The target was arsenate reductase from Lactobacillaceae.

Target sequence: MTKPKVAFICVHNSCRSQIAEALGKLLASEVFESYSAGTVKTALNPDAVRLMRAKYQLDLTQSQTSKTLAALPAVDIVITMGCNVSCPALPCRYREDWGISDPTGKDDATFETVIATIEAKVRQLARRITAGEFENDV

Starting minibinder sequence: GLSEEEMERQFQEYMRQFQRKMQEEQQNPKYSQKEKQEKQKELEEEFAYMKRAFAIWVADNRRRKQQVQ

Predicted complex (target, then binder):
């Protein structure tokens, strides 16, 4: 299987899906291509920018923007960050929801817990792809 | 992976939800006429993308099945 394209989706593409894209690029770029989008265009969440800089030394403002679905290429795997009912069923070969709570407006401890959860799921996704979990369709 | 039948079902459900959302946005009394026009344009752009994405997915899915056979 060629390297799959993964889209991380939430409604505003300001926080959870941006964090997932950034961590996919940082931790798993050898395994999958990472993209993110939302159903509305907004802006990067300032707490996400600050905390991602503090924890990973990543500046989201230099590499990523809030985007709508129209900015995505055709993708293989769609991960919804907890917006399953509110986000459209983007065409893909595999779909799952990570059910991650929205940390917007919450304290740093809550925000950091969400970031750590996303990191763990990104690392698990990379292992699942490497193990061939997404190759049973051909 | 998702079958063509399952993708078609999901796309039909998307179209129903899209139509409801269009009507709700147009009937929202809190929006000005300009805001309603902007919301309609955004939703129409989303729908155009989704329709194209579905068509591409179907074509690619059928091509892959032909290569296996």
């Amino acid at each position: 299987m060629t390297k799959p394209k993964v889209a991380f989706i939430c409604v505003h593409n300001s926080c959870r899906s941006q964090i997932a894209e950034a961590l996919g690029k940082l931790l798993a770029s050898e395994v999958f291509e990472s993209y993110s989008a939302g159903t509305v265009k907004t802006a990067l969440n300032p707490d996400a920018v600050r905390l991602m800089r503090a924890k990973y030394q990543l500046d989201l403002t230099q590499s990523q923007t809030s985007k709508t679905l129209a900015a995505l290429p055709a993708v293989d795997i769609v991960i919804t960050m907890g917006c399953n009912v509110s986000c459209p069923a983007l065409p893909c070969r595999y779909r799952e929801d990570w059910g991650i709570s929205d940390p917007t407006g919450k304290d740093d401890a809550t925000f950091e817990t969400v970031i750590a959860t996303i990191e763990a799921k990104v690392r698990q996704l990379a292992r699942r792809i490497t193990a061939g979990e997404f190759e049973n369709d051909v | 992976g998702l079958s063509e039948e399952e993708m078609e079902r999901q796309f039909q459900e998307y179209m129903r939800q899209f139509q409801r959302k269009m009507q709700e946005e147009q009937q929202n009394p809190k929006y000005s006429q300009k805001e309603k026009q902007e919301k309609q344009k955004e939703l129409e752009e989303e729908f155009a993308y989704m329709k194209r994405a579905f068509a591409i997915w179907v074509a690619d899915n059928r091509r892959r099945k032909q290569q296996v056979q």

Binding was never measured, and all the structures and outcomes described here were computed by a prediction model.

The first variant combined p.Met7Leu and p.Met50Tyr. Met7, in the binder's first helix, had rested on target Pro91, and Met50, in its second helix, on target Leu90 and Pro91. The double replacement sharply reduced predicted affinity, and the starting design remained the incumbent. The model could not place the variant on the target with any certainty. A rigid, hydroxyl-bearing ring may have fitted poorly where flexible methionine had lain, but the effects of the two replacements could not be separated.

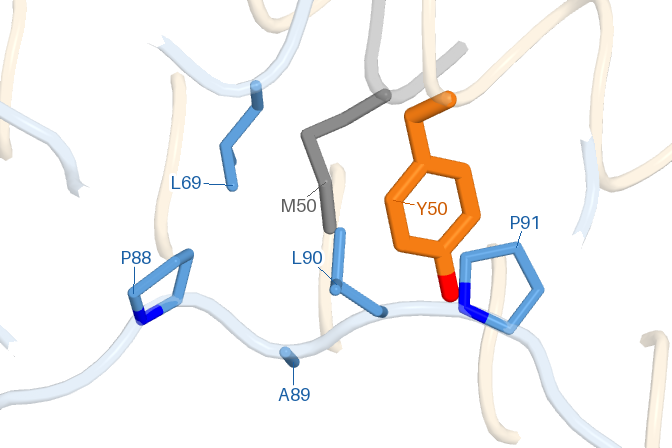
The binder's p.Met50Tyr is shown near target Leu90 and Pro91, with the old side chain in gray, the new one in orange and target residues in blue. Throughout, dashed lines are the polar contacts of just the one model drawn; some don't hold up in repeat predictions, and the text doesn't count them.

The replacement p.Leu2Ile altered the binder's N-terminal loop, where leucine had touched target Cys92 and Arg93 and shared a main-chain hydrogen bond with Arg93. Grafting it onto the incumbent improved the modelled grip, and it was carried forward. Ile2 kept those interactions and also reached target Tyr94 and Arg95, although binder Gln10 left target Ala89. Beta-branched side chains favor an extended backbone, which may have helped this hydrophobic one lie along the target's strand.

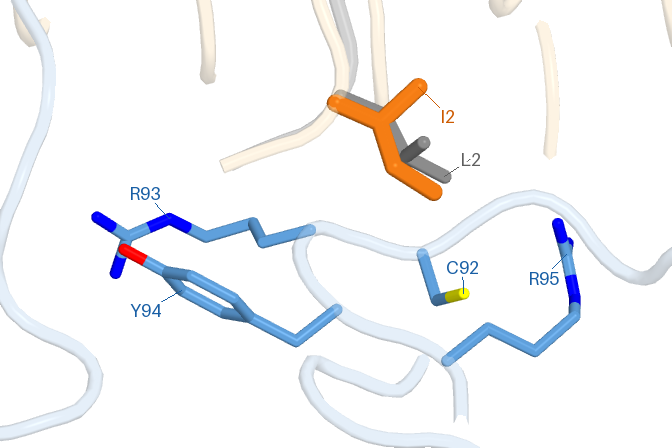
The binder's p.Leu2Ile is shown beside target Cys92, Arg93, Tyr94 and Arg95.

Next, p.Met50Phe was paired with p.Trp57Leu. Binder Met50 had covered target Leu90 and Pro91, while Trp57, on the same helix, had lain against target Pro91 and Cys92 and hydrogen-bonded to the latter's backbone. In the calculation, the pair appeared to compromise binding and was dropped. Phe50 touched only Pro91, and Leu57 met target Pro91, Cys92 and Arg93 without a hydrogen bond. The binder shifted, and its Ile2 lost target Cys92 and Arg95. Either replacement could have been responsible.

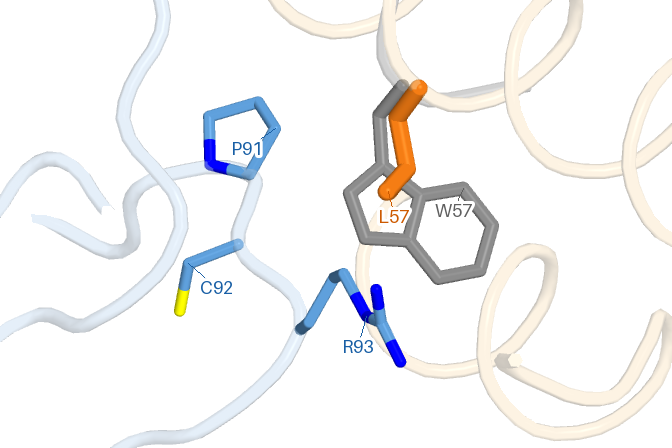
The binder's p.Trp57Leu is shown with target Pro91, Cys92 and Arg93.

The replacement p.Asn61Tyr changed a residue of the second helix that had made no lasting contact with the target. It greatly reduced predicted affinity and was set aside. Tyr61 found no steady partner either. Binder Phe54 gained target Pro91, but the N-terminus lost its main-chain hydrogen bonds from Gly1 to target Asn136 and from Ile2 to target Arg93, along with packing against target Cys92. The local contacts did not explain this distant disturbance.

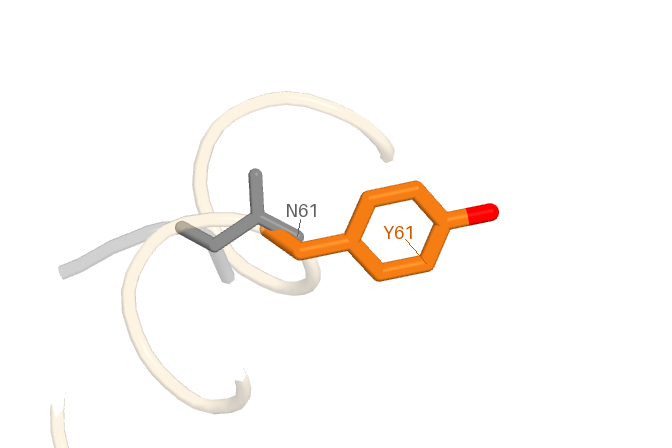
The binder's p.Asn61Tyr is shown with no target residue near enough to be drawn.

With p.Trp57His, a smaller ring replaced the indole that had touched target Pro91 and Cys92 and bonded to the Cys92 backbone. Introducing it tightened the predicted hold, and the variant became the incumbent. His57 kept both packing partners and hydrogen-bonded to the backbone of target Val75 instead. Binder Gln10 regained target Ala89, and binder Phe54 met target Pro91. The compact imidazole probably satisfied a backbone polar group while letting its neighbors settle against the target loop.

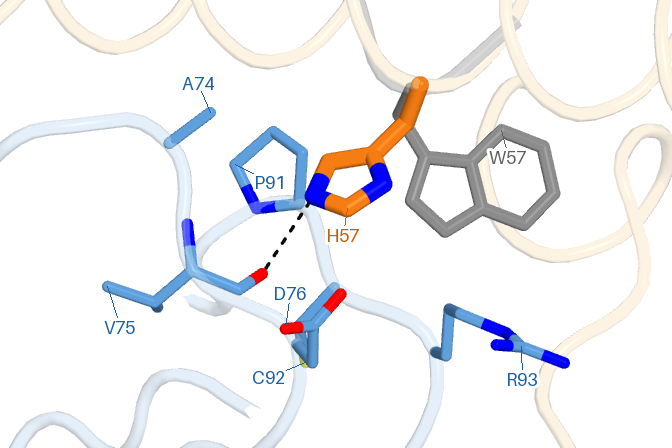
The binder's p.Trp57His is shown among target residues including Val75, Pro91 and Cys92.

The replacement p.Ile2Thr put a polar group in place of part of the side chain that had spanned target Cys92 to Arg95. By the model's account it weakened binding, so isoleucine stayed. Thr2 kept the main-chain bond and added hydrogen bonds to the backbone of target Cys92 and Arg93, but packed only against Arg93, and binder Met7 left target Pro91. Threonine is also beta-branched, so branching alone seemed insufficient, and the new bonds apparently did not repay the lost hydrophobic surface.

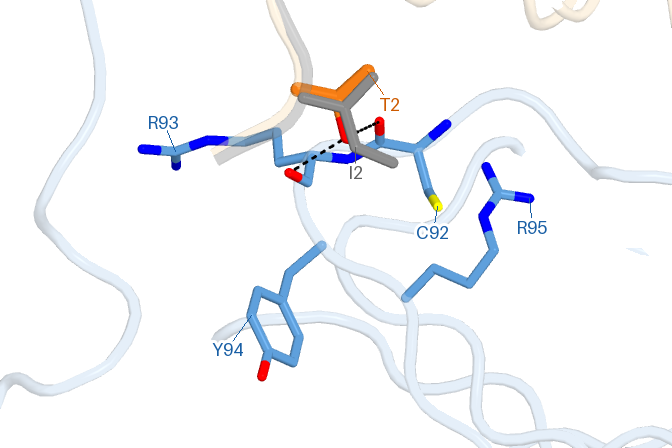
The binder's p.Ile2Thr is shown alongside target Cys92 through Arg95.

Another variant joined p.Gln10Asp to p.Asn61Tyr. Binder Gln10 had touched target Ala89 and hydrogen-bonded to target Arg95, whereas binder Asn61 still had no regular partner. The pair enhanced predicted affinity, and both replacements entered the incumbent. Asp10 kept Ala89 and formed a salt bridge with Arg95. Binder Tyr61, Arg64 and Lys65 gathered on target Val138, and binder Asp60 paired with target Arg93, while binder Met7 lost target Pro91. Charge complementarity was a plausible contributor, but aspartate was not introduced alone, and the tyrosine that had been costly earlier now had a contact and different surroundings, including His57.

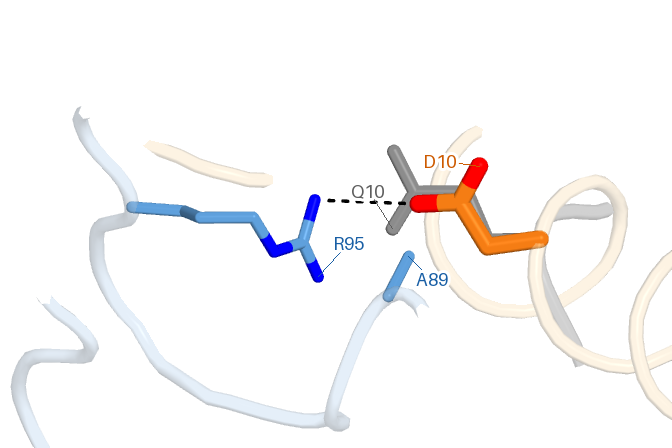
The binder's p.Gln10Asp is shown with target Ala89 and Arg95.

The replacements p.His57Gly and p.Lys65Asn were then made together. Binder His57 had linked the backbone of target Val75 with target Pro91 and Cys92, and binder Lys65 had leaned on target Val138. Grafting them onto the incumbent greatly loosened its modelled grip, and neither was kept. Asn65 still reached Val138, but Gly57 held nothing consistently, and binder Tyr49 and Phe54 lost packing against target Pro73 and Pro91, respectively. Glycine removes the side chain and tends to destabilize helices, although a contribution from Asn65 could not be excluded.

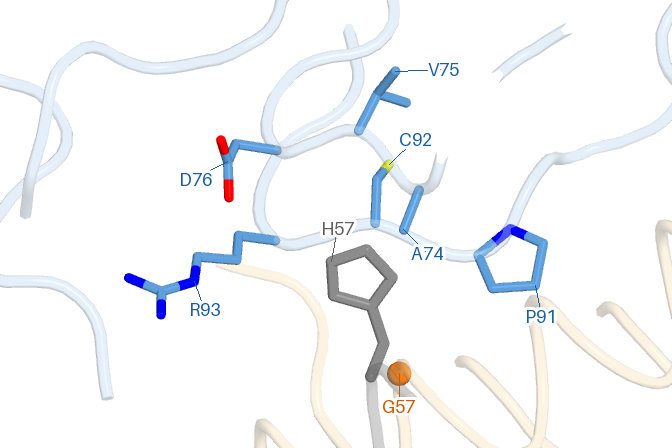
The binder's p.His57Gly is shown near target Val75, Pro91 and Cys92.

The replacement p.Phe54Tyr added a hydroxyl to a ring of the second helix that had rested on target Pro91. In the prediction it appeared neutral, and the incumbent stood. Tyr54 made the same contact, which suggested that the hydroxyl neither found a partner nor got in the way.

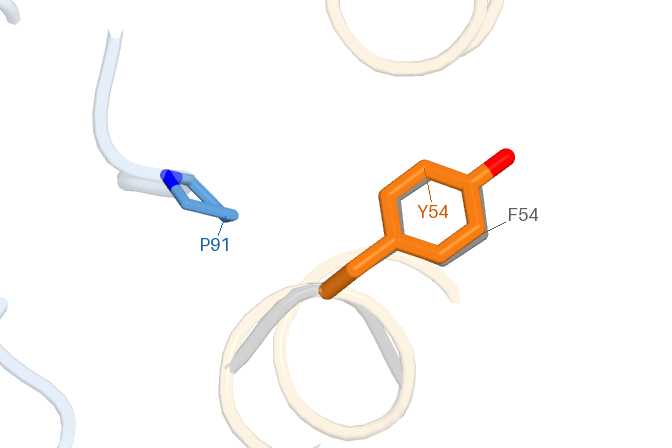
The binder's p.Phe54Tyr is shown beside target Pro91.

The next variant carried p.Asp10Glu and p.His57Trp. The binder's aspartate had engaged target Ala89 and Arg95, and its histidine target Val75, Pro91 and Cys92. These replacements lowered computed affinity steeply and were discarded. Glu10 retained the salt bridge but lost Ala89, and Trp57 touched only Pro91. Binder Ile2 also came away from target Cys92 and Arg93, losing its main-chain bond. Two larger side chains may have kept the binder from seating closely, though their shares were unresolved.

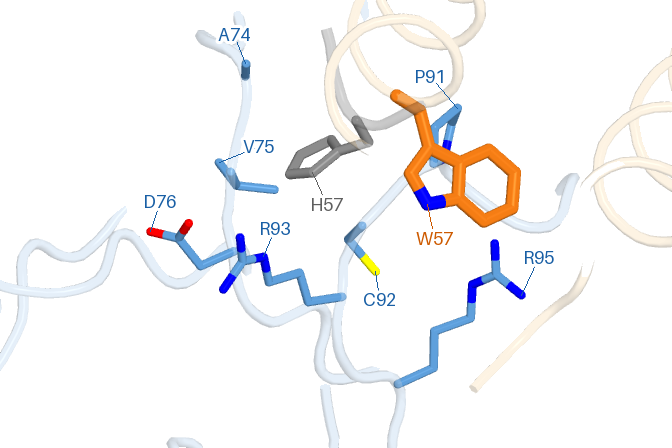
The binder's p.His57Trp is shown with target residues including Val75, Pro91, Cys92 and Arg95.

With p.Asp10Tyr, an aromatic ring replaced the carboxylate that had sat by target Ala89 and paired with target Arg95. Placing it in the incumbent loosened the predicted grip, so aspartate was retained. Tyr10 lay against both residues but could form no salt bridge. The position therefore seemed to benefit more from a negative charge than from added packing.

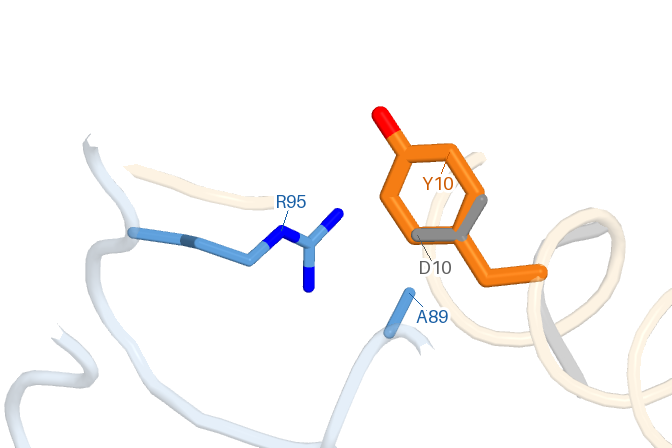
The binder's p.Asp10Tyr is shown facing target Ala89 and Arg95.

The replacement p.Met50Ala cut the side chain that had covered target Leu90 and Pro91 down to a methyl group. According to the model it severely compromised binding, and it was rejected. No reliable bound arrangement emerged, so no new contacts could be assigned. Alanine suits helices well, which made lost hydrophobic packing a likelier cause than a disrupted helix.

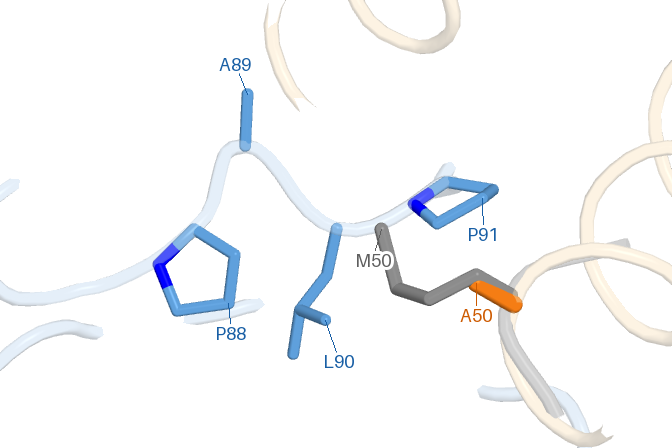
The binder's p.Met50Ala is shown with target Pro88, Ala89, Leu90 and Pro91.

The replacement p.Phe54Lys introduced a charge where the binder's phenyl ring had touched target Pro91. It was neutral with respect to predicted affinity and was not adopted. Lys54 still lay against the proline, presumably through its methylene groups, so an aromatic ring seemed unnecessary here. The salt bridge from binder Asp60 to target Arg93 disappeared without evident cost.

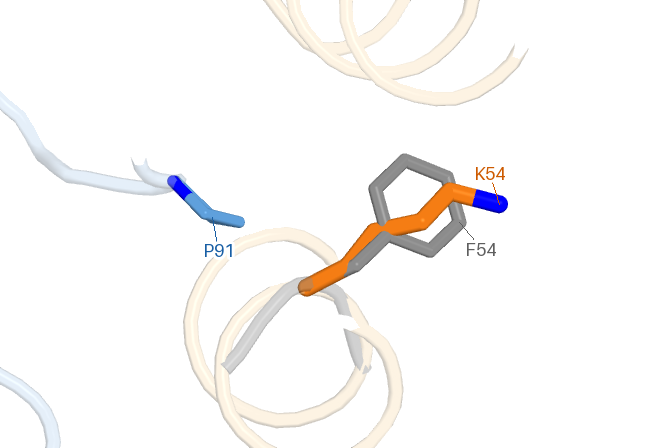
The binder's p.Phe54Lys is shown next to target Pro91.

In the first helix, p.Tyr14Met exchanged a ring that had rested on target Pro88 for a flexible chain. Grafting it onto the incumbent weakened the computed hold, and tyrosine stayed. Met14 only grazed Pro88, and binder Asp60 again lost its bridge to target Arg93. Aromatic faces stack favorably on proline rings, an interaction that methionine probably could not reproduce.

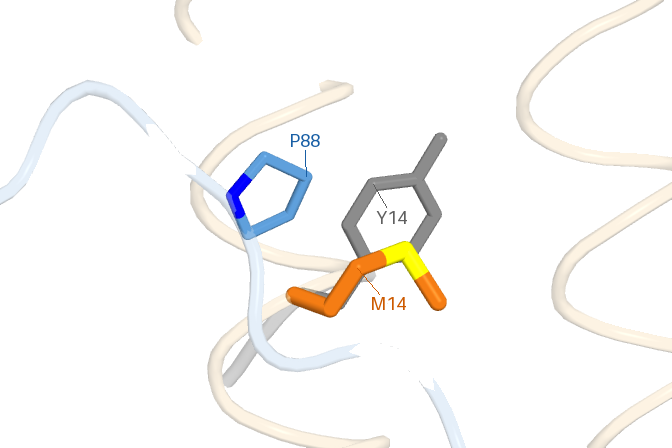
The binder's p.Tyr14Met is shown beside target Pro88.

The replacement p.Ile2Trp enlarged the residue that had run along target Cys92 to Arg95 and bonded to the Arg93 main chain. In the calculation it appeared to impair binding greatly, and the incumbent was kept. Trp2 touched target Leu90, Pro91, Cys92 and Arg95, and binder Val68 reached target Val138, but the main-chain bond and position 2's packing against target Arg93 and Tyr94 were gone. The indole probably found room only by drawing the loop out of register.

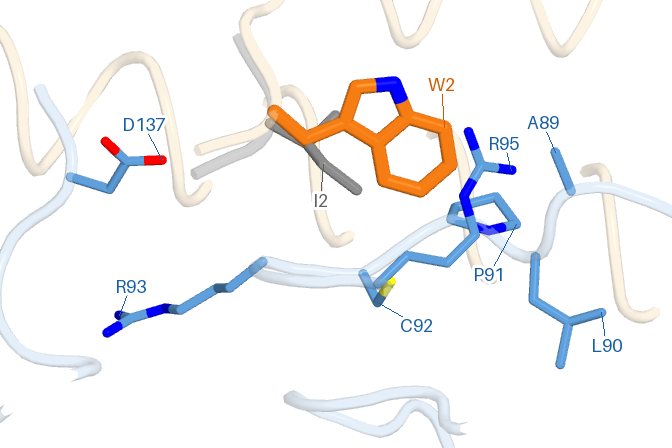
The binder's p.Ile2Trp is shown among target residues including Leu90, Pro91, Cys92, Arg93 and Arg95.

A further variant combined p.Phe47Asn with p.Phe54Lys. Binder Phe47 had made no persistent target contact, while binder Phe54 had touched target Pro91. The replacements left predicted affinity about the same and were not carried forward. Asn47 stayed out of the interface, Lys54 kept the proline contact, and binder Val68 met target Val138. Neither phenyl ring seemed essential for recognition.

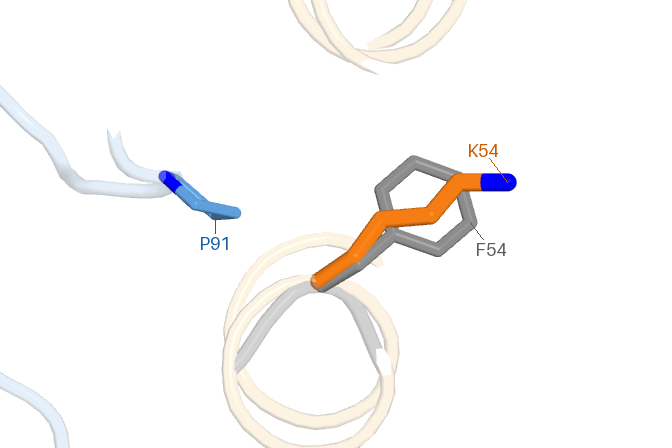
The binder's p.Phe54Lys is shown with target Pro91.

The replacements p.Glu6Gln and p.Lys21Arg both fell in the binder's first helix, where Glu6 had only brushed target Arg95 and Lys21 had no stable partner on the target. Adding them left the modelled grip essentially unchanged, and the incumbent remained. Neither new side chain engaged the target steadily, consistent with conservative changes at or beyond the rim of the interface.

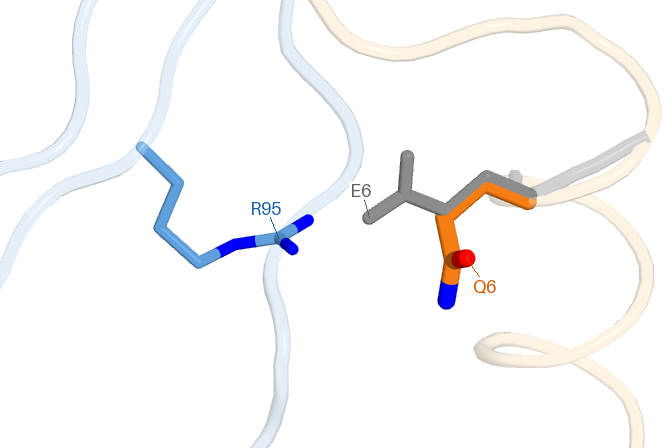
The binder's p.Glu6Gln is shown near target Arg95.

Next, p.Pro29Asp accompanied p.Met50Ala. Pro29, in the loop between the binder's helices, had no settled target contact, whereas Met50 had lain across target Leu90 and Pro91. By the model's account the pair badly compromised binding, and it was dropped. Asp29 remained unengaged, Ala50 scarcely reached Pro91, and the bridge from binder Asp60 to target Arg93 was lost. Since p.Met50Ala alone had already caused a large predicted loss, the truncation was probably explanation enough.

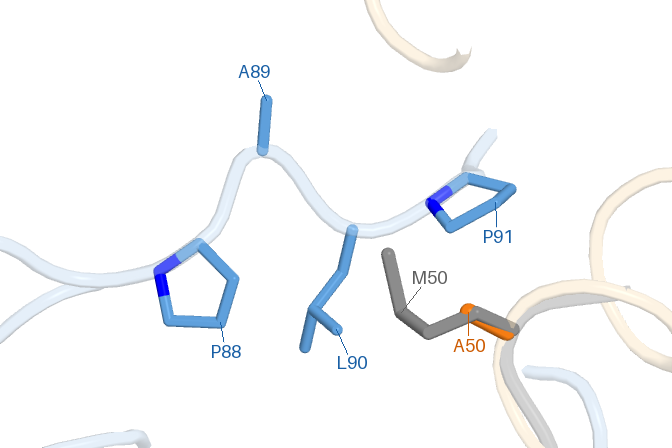
The binder's p.Met50Ala is shown opposite target Pro88 through Pro91.

The replacement p.His57Trp was also made alone, at the histidine that had bonded to the backbone of target Val75 and touched target Pro91 and Cys92. It sharply reduced predicted affinity, and histidine was retained. Trp57 kept the packing but bonded to the Cys92 backbone instead. Binder Gly1, Glu6 and Met7 gained interactions with target Asn136, Arg95 and Pro91, respectively, yet binder Asp10 lost target Ala89, and binder Tyr49 lost both its packing and its hydrogen bond with target Pro73. The larger ring apparently traded a close fit around target Pro73 and Val75 for less valuable contacts.

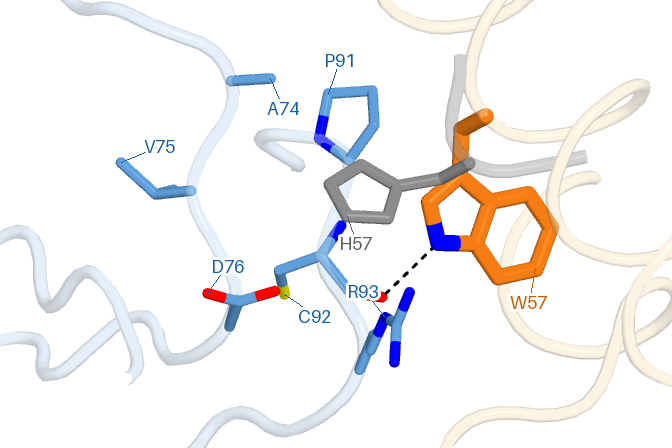
The binder's p.His57Trp is shown with target Ala74 through Asp76 and Pro91 through Arg93.

The best design overall thus carried p.Leu2Ile, p.Gln10Asp, p.Trp57His and p.Asn61Tyr. It was predicted to bind far better than the starting design, and its interface was modelled with confidence.

Final minibinder sequence: GISEEEMERDFQEYMRQFQRKMQEEQQNPKYSQKEKQEKQKELEEEFAYMKRAFAIHVADYRRRKQQVQ

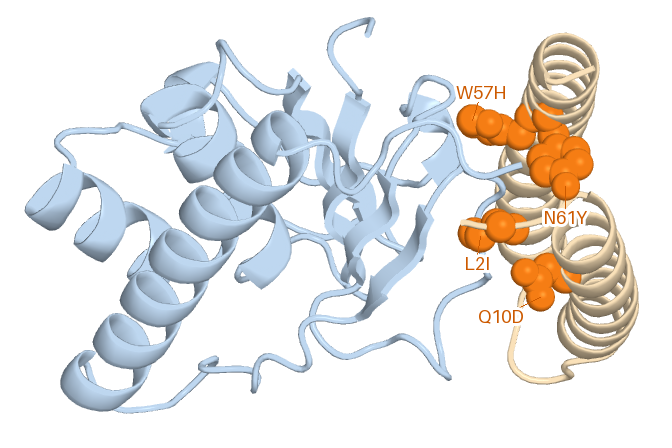
The whole final complex is shown with the target in pale blue, the binder in pale orange and the side chains that differ from the start as orange spheres.

The predictions favored a binder that covered the target's nonpolar loop from Pro88 to Pro91 and anchored itself on either side. On the binder, this meant a long, flexible hydrophobic side chain at position 50, where methionine lay over target Leu90 and Pro91, and an aromatic ring at position 14 against target Pro88. Position 57 did best with histidine, a compact ring that could pack while bonding to the backbone of target Val75. Position 2 preferred a medium-sized, branched hydrophobic residue that preserved the main-chain bond to target Arg93, and position 10 a short acidic one facing target Arg95.

Binder Tyr49 made broad contact around target Leu69 to Pro73 but was never varied. Tyrosine at binder position 61 depended on context, appearing in an improved variant only alongside Asp10 and His57. Binder position 54 accepted phenylalanine, tyrosine or lysine, and the replacements tried at positions 6, 21 and 47 mattered little.

The predictions argued against truncating binder Met50, placing tryptophan at position 2 or 57, making position 2 polar, or giving up the charge at position 10 or the ring at position 14. Variants with an aromatic residue at position 50, or with leucine or glycine at position 57, also fared poorly, though each carried a second replacement. Extra contacts did not by themselves improve predicted binding, which favored side chains whose size and chemistry left the neighboring anchors in place.